Designing a minibinder against 1,4-dihydroxy-2-naphthoyl-CoA hydrolase

An exposed strand offers backbone groups that need hydrogen-bond partners, while aromatic rings favor nonpolar cover and a charged carboxylate resists burial. A binder must reconcile all three at this site on 1,4-dihydroxy-2-naphthoyl-CoA hydrolase from Burkholderiales. The structures and binding effects described here are computed, not measured, and may be mistaken.

Target sequence: MEESSFFEVEKLIRFQHCDPAGIVFYPQYFVLFHELIEDWFGKGLGVDYGSFISSQRLGIPTVHLECNFAAPSKIGDVLTFRLAVRKLGSTSIALSLSACDKDQVRVHVNQTVVLLSLESRQPQPISADLRSRMSSFLVAEQTA

Starting 94-residue minibinder: GSIEFKASPEGNKLYFEIRFEDYDENELSEKEFAILSALNKIQEELSDYPYELKLKIDPPSSKELSLKIKISGKNADENFEDIADILLEAVKSN

Folding the sequences together gives this model.
């Protein structure tokens, strides 16, 4: 049950991410995870995120988020940010996101987003092409 | 708009439910930021204890925001009042 269907980026925790004590400020994790999603679009899916918004007029607003802050991170940490797709619905994408120091999970997020037309503000079916690209990151649920 | 705040200790687990209703999107964003910032203050209060913090956020509409917070740890219940005060102050901030 080994899977390698995930997207990874290493990120340096910088001063701007932290409170005065040098510990990552919780709102900054959501900025970091959004950057991960944008990088996934560009580097993982081959979809330019700017064109997705501005030309295709699509968005992926969050409709559900569960976050586990298991351990603090600090300035200077180099964390592996990982994204996997847990489920692809008709209009929804369920994601698993994490920030880890080697094998230690610092934060884990289960996030569900919906593909939305920015013009009509209505959910849109995930196109066959986009679904195919996202399927490369779909994690099998057969782990015990 | 209206604000609902519930807090209940159950052994070494603390449960908080916060719901904002009938606010505009900018107001909800500010309230979300305030709650997340308060979680950092709570992290400082519990920094010497093993704990786990779980957060659920449900933005079901452009005028509503729901947050559920669960804090689990050996000494969490000893800090219930302080943690609740931190969250409540953030809920009431503008």
């Amino acid at each position: 049950m080994e899977e390698s269907s995930f997207f990874e980026v290493e990120k340096l925790i910088r001063f701007q991410h932290c409170d005065p004590a040098g510990i990552v400020f919780y709102p900054q994790y959501f900025v970091l995870f959004h950057e991960l999603i944008e990088d996934w679009f560009g580097k993982g899916l081959g979809v330019d995120y700017g064109s997705f918004i501005s030309s295709q007029r699509l968005g992926i607003p969050t409709v559900h988020l569960e976050c586990n802050f298991a351990a603090p991170s600090k300035i200077g940490d180099v964390l592996t940010f990982r994204l996997a797709v847990r489920k692809l619905g008709s209009t929804s994408i369920a994601l698993s996101l994490s920030a880890c120091d080697k094998d230690q999970v610092r934060v884990h997020v289960n996030q569900t987003v919906v593909l939305l037309s920015l013009e009509s503000r209505q959910p849109q079916p995930i196109s066959a092409d986009l679904r195919s690209r996202m399927s490369s990151f779909l994690v099998a649920e057969q782990t015990a | 708009g209206s604000i609902e705040f519930k807090a209940s200790p159950e052994g070494n687990k603390l449960y908080f439910e916060i719901r904002f209703e009938d606010y505009d999107e900018n107001e909800l964003s500010e309230k979300e930021f305030a709650i997340l910032s308060a979680l950092n203050k709570i992290q400082e209060e519990l920094s010497d204890y093993p704990y786990e913090l779980k957060l659920k956020i449900d933005p079901p509409s452009s005028k509503e925001l729901s947050l559920k917070i669960k804090i689990s740890g050996k000494n969490a219940d000893e800090n219930f009042e302080d943690i609740a005060d931190i969250l409540l102050e953030a809920v009431k901030s503008n």

The binder's first helix lies across target F25, Y26, P27 and F30, near target D19. Its third strand pairs with the target strand running from V63 to F69. All mutations are in the binder, and each mutant is compared with the parent, the best design so far.

With F33Y and Q43R, the first mutant is expected to be a stronger binder. Glutamine 43 donates or accepts a hydrogen bond at target Y26; arginine gives that up but still lies against the ring, reaches target I23 and forms a salt bridge with target D19. Tyrosine 33 keeps contact with target P27 but loses F25. The charge pairing plausibly helps, though the mutations are not separated. Both enter the parent.

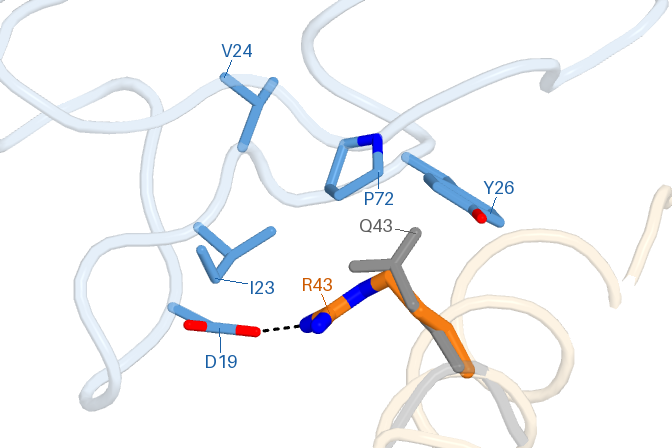
Q43R near target D19, I23 and Y26, with the old side chain gray, the new one orange and target residues blue. Throughout, dashed lines are the polar contacts of just the one model drawn; only those that persist from model to model count as bonds in the text.

E44K with L53K is predicted to give a much weaker binder, one that cannot be placed reliably. Lysine 44 would remove a repulsion with target D19, but lysine 53 puts charge where a strand leucine covers target F69, which may be the greater cost.

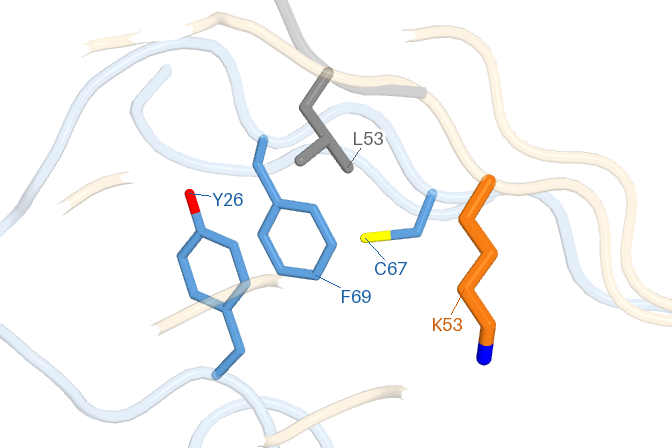
L53K overlaid on the parent's pose, beside target Y26, C67 and F69.

A much weaker binder is also expected from L39Y, R43D, K54L and P59A, with no dependable pose. Aspartate 43 would face target D19 with like charge, and tyrosine 39 may crowd target Y26. The parent's K54 and P59 touch target N68 and V63, so their replacement could matter too.

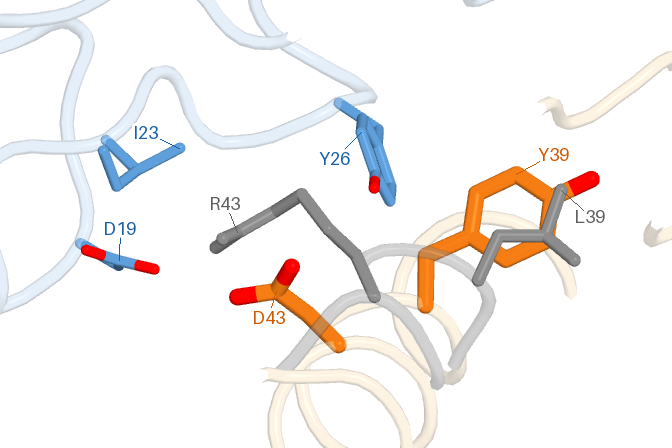
R43D and L39Y with target D19, I23 and Y26.

The mutant carrying Y51L and L53N is expected to bind far more weakly, and its placement is uncertain. Binder Y51, in a loop, only grazes target Y26. The likelier cause is polar asparagine replacing the leucine against target F69.

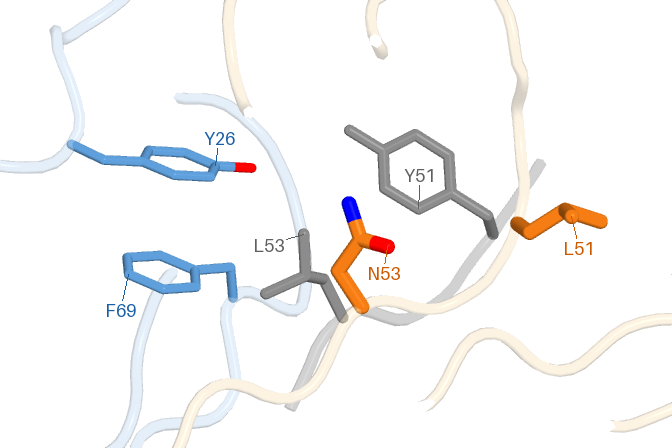
L53N and Y51L overlaid on the parent's pose, near target Y26 and F69.

Combining N40I and K56Y makes for a much weaker predicted binder, again without a settled pose. Binder N40 hydrogen-bonds to target D19 and the Y26 backbone, which an isoleucine side chain cannot do. Tyrosine 56 also forfeits a salt bridge to target E66.

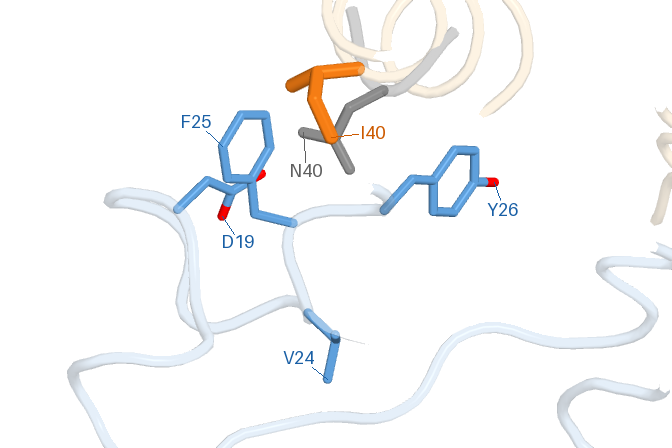
N40I among target D19, V24, F25 and Y26.

D24S, N40S, Y49K and P59Q together are expected to make a much stronger binder. Serine 40 lets go of target D19 but keeps the hydrogen bond to the Y26 backbone and still nestles against F25 and Y26. Glutamine 59 has the backbone NH that proline lacks, and a backbone hydrogen bond to target V63 now extends the strand pairing. Binder loop positions 24 and 49 make no lasting target contact. Credit cannot be divided, and all four are carried forward.

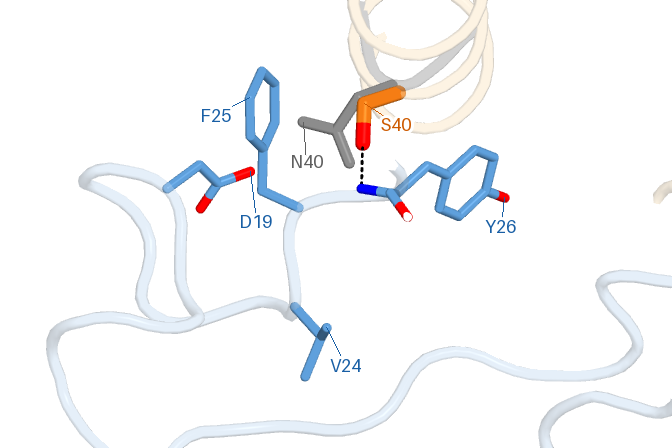
N40S beside target D19, V24, F25 and Y26.

After S37A and A84K, predicted binding is essentially unchanged. Alanine 37 rests on target F25 as serine does, and position 84, in the binder's second helix, stays clear of the target. Neither is kept.

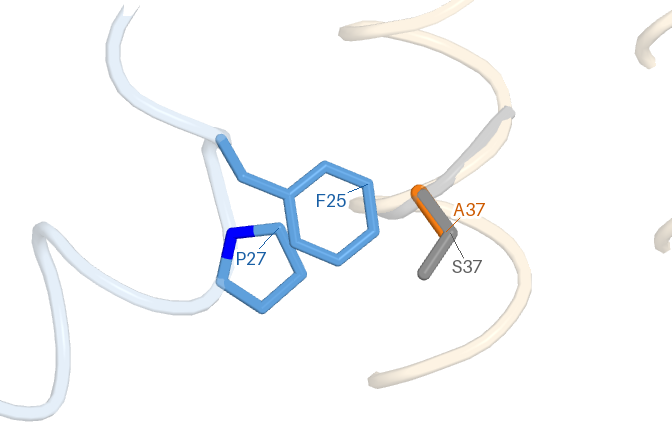
S37A next to target F25 and P27.

L36F and S62A yield what is expected to be a much weaker binder. Leucine 36 touches target P27 and F30, whereas phenylalanine reaches only P27, and binder L55 loses target F69. The rigid ring may fit poorly here. Alanine 62 gives up only a faint loop contact with target R121.

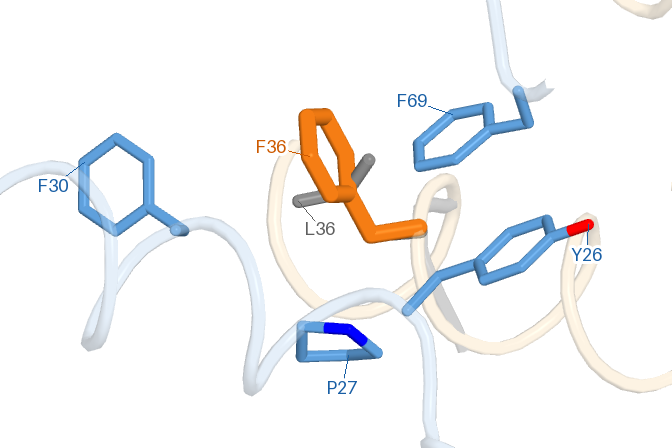
L36F with target Y26, P27, F30 and F69.

The A34N and P50K mutant is expected to bind about as well as the parent, which stays. Neither position engages the target consistently, before or after.

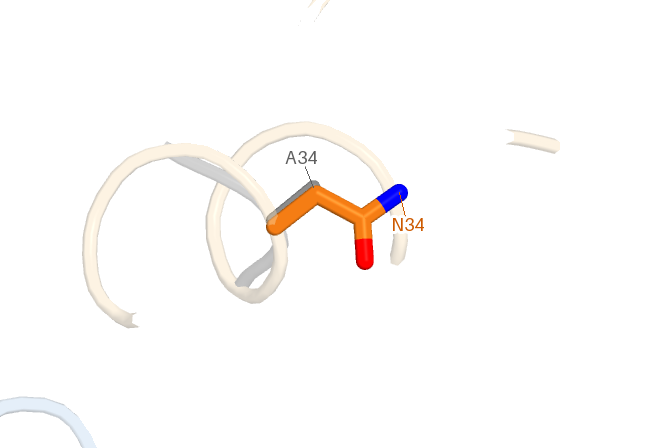
A34N, with no target residue near enough to draw.

For L36M with L53D, the prediction is a far weaker binder in a different pose. Position 36 leaves target P27 and F30, and position 53 loses both its side-chain contact and its backbone hydrogen bond with target F69. A carboxylate probably suits that ring poorly, though methionine may contribute.

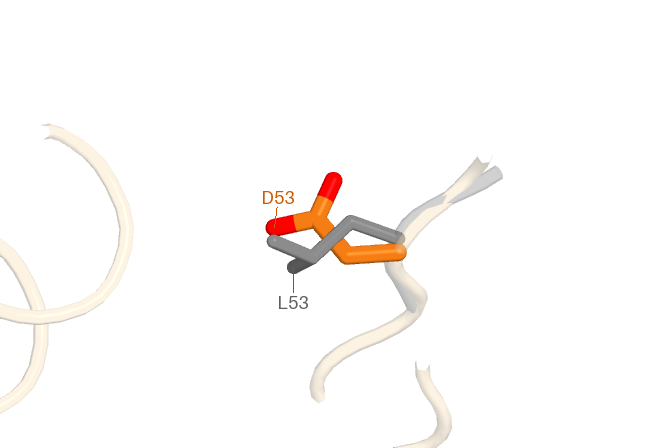
L53D, with the parent overlaid on the mutant's pose and no target residue near enough to draw.

L39K plus E52A is likewise expected to be a much weaker binder that sits differently. Binder E52 only brushes target N68, so the more probable cause is exchanging the leucine against target Y26 for a charged lysine, which makes no stable contact.

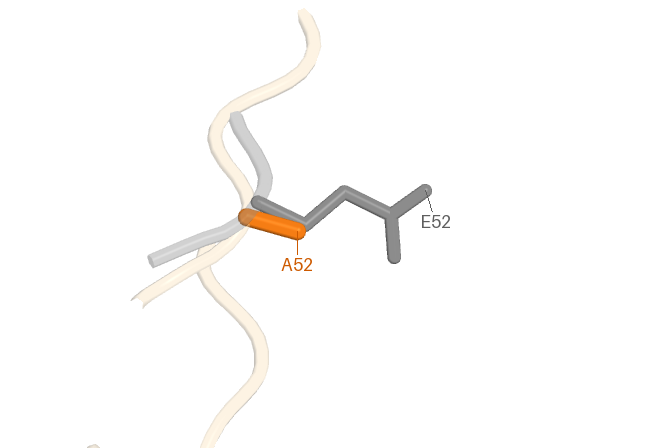
E52A, with the parent overlaid on the mutant's pose and no target residue near enough to draw.

Introducing Y33M and L55Y is expected to produce a far weaker binder. Methionine 33 still meets target P27. Tyrosine 55 retains the backbone bond to target C67 and the F69 contact, while adding side-chain contacts with F30, L65 and C67. These contacts do not explain the decline: a larger footprint need not mean a better fit.

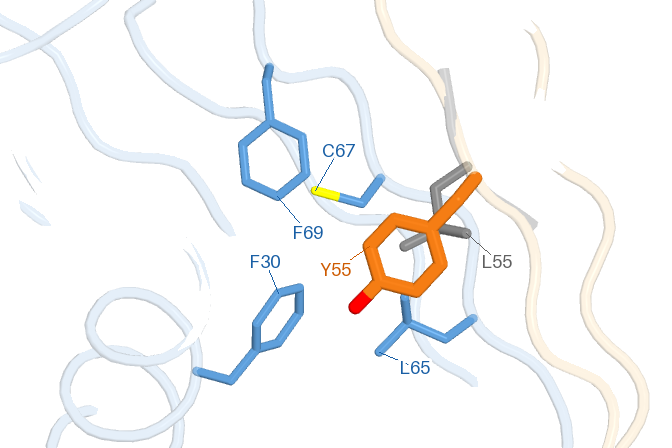
L55Y among target F30, L65, C67 and F69.

With E25Q, S40H, E52T and K54E, the expectation is a weaker binder. Histidine 40 bonds to target D19 but no longer to the Y26 backbone, possibly a poor trade, although binder R43 gains a bond to the target F69 backbone. Position 54 slips off target N68 and just reaches C67, while positions 25 and 52 lose marginal contacts with target R121 and N68.

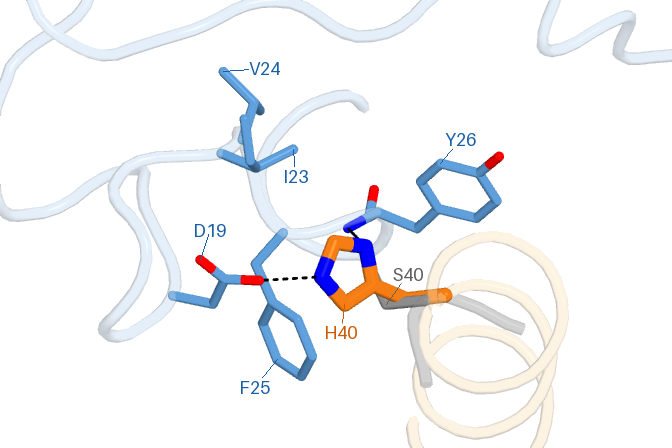
S40H near target D19, F25 and Y26.

L39I, R43L, K56I and Q59K should make a much weaker binder, by prediction. All four positions keep their contacts, and leucine 43 adds target F69, but binder L55 loses that ring. Removing the positive charges near target D19 and E66 may hurt, though the contacts leave the cause open.

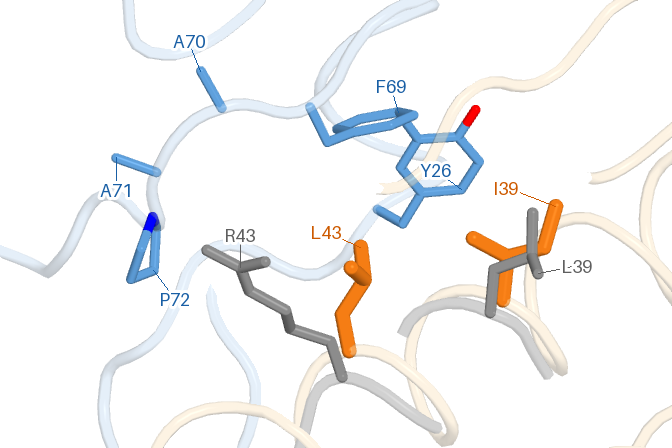
R43L and L39I with target Y26, F69 and P72.

Pairing S37A with E44N is expected to give a stronger binder. Alanine 37 stays against target F25. Asparagine 44 replaces a like-charge approach to target D19 with a hydrogen bond, and binder R43 gains a bond to the target V24 backbone. Since S37A made little difference alongside A84K, E44N is the likely source. Both join the parent.

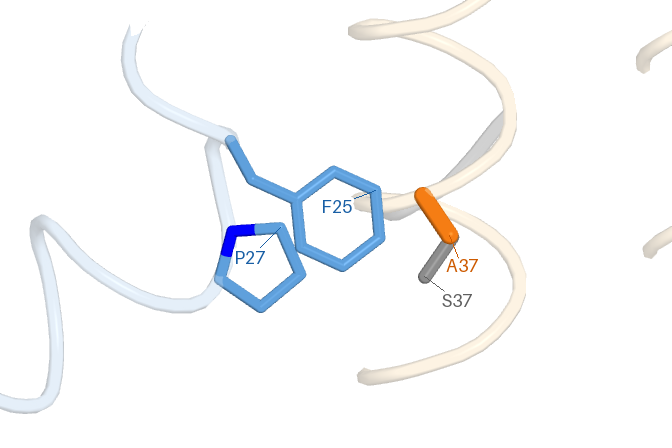
S37A beside target F25 and P27.

The mutant with Y33F, A37V, N44A and I57V is predicted to be a much weaker binder. Positions 33, 37 and 57 keep their contacts with target P27, F25 and L65. Alanine 44 cannot hydrogen-bond to target D19, and binder R43 loses its D19 salt bridge and its hold on I23 and V24. That unravelling seems to outweigh a new bond between binder E52 and target N68.

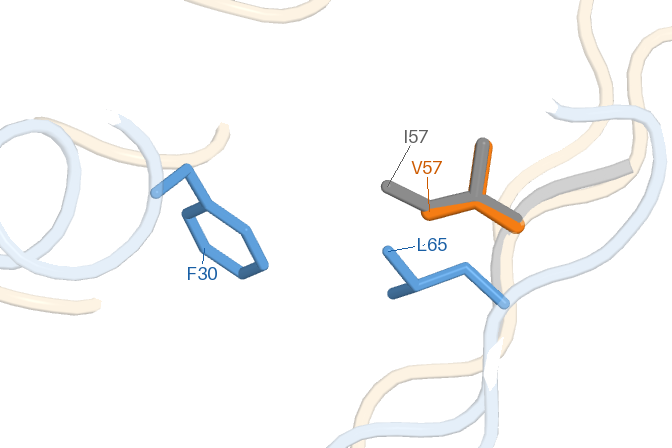
I57V next to target F30 and L65.

L39W, S40Y, E52Y and I57M are expected to leave a far weaker binder, with no trustworthy pose. Large rings at 39 and 40 probably crowd target F25 and Y26, though the strand mutations, near target N68 and L65, may share responsibility.

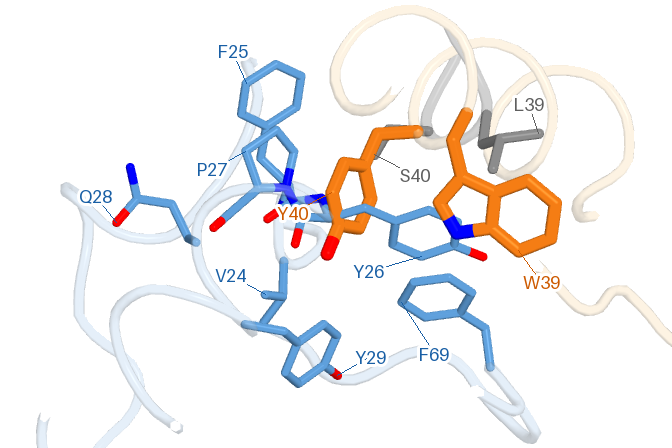
S40Y and L39W overlaid on the parent's pose, near target F25, Y26 and F69.

The best design carries D24S, F33Y, S37A, N40S, Q43R, E44N, Y49K and P59Q. It is expected to be a much stronger binder than the start, and its interface is modelled with confidence.

Final sequence: GSIEFKASPEGNKLYFEIRFEDYSENELSEKEYAILAALSKIRNELSDKPYELKLKIDQPSSKELSLKIKISGKNADENFEDIADILLEAVKSN

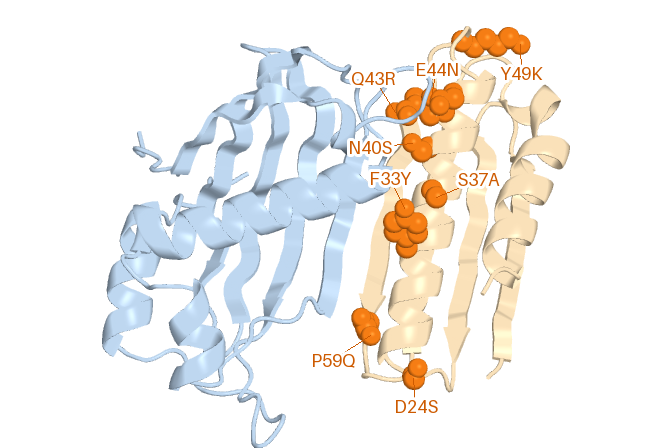
The final complex, with the target pale blue, the binder pale orange and side chains that differ from the start as orange spheres.

The predictions favor a binder that pairs with the target strand through backbone bonds from positions 53, 55, 57 and 59 to target F69, C67, L65 and V63, with no proline at 59. They favor leucines at binder 36, 39, 53 and 55 against target Y26, P27, F30 and F69, with tyrosine 33 on P27 and a small residue at 37 on F25. Binder 40 seems best small and polar, bonding to the target Y26 backbone, while arginine 43 and neutral asparagine 44 meet target D19. At the edges, binder K56 lies by target E66, D58 bonds to H64 and E25 pairs with R121.

Because every mutant combines changes, the cautions are inferences. The predictions argue against acidic residues facing target D19, charged or polar replacements for the interface leucines, and bulky rings at binder 36, 39, 40 or 55.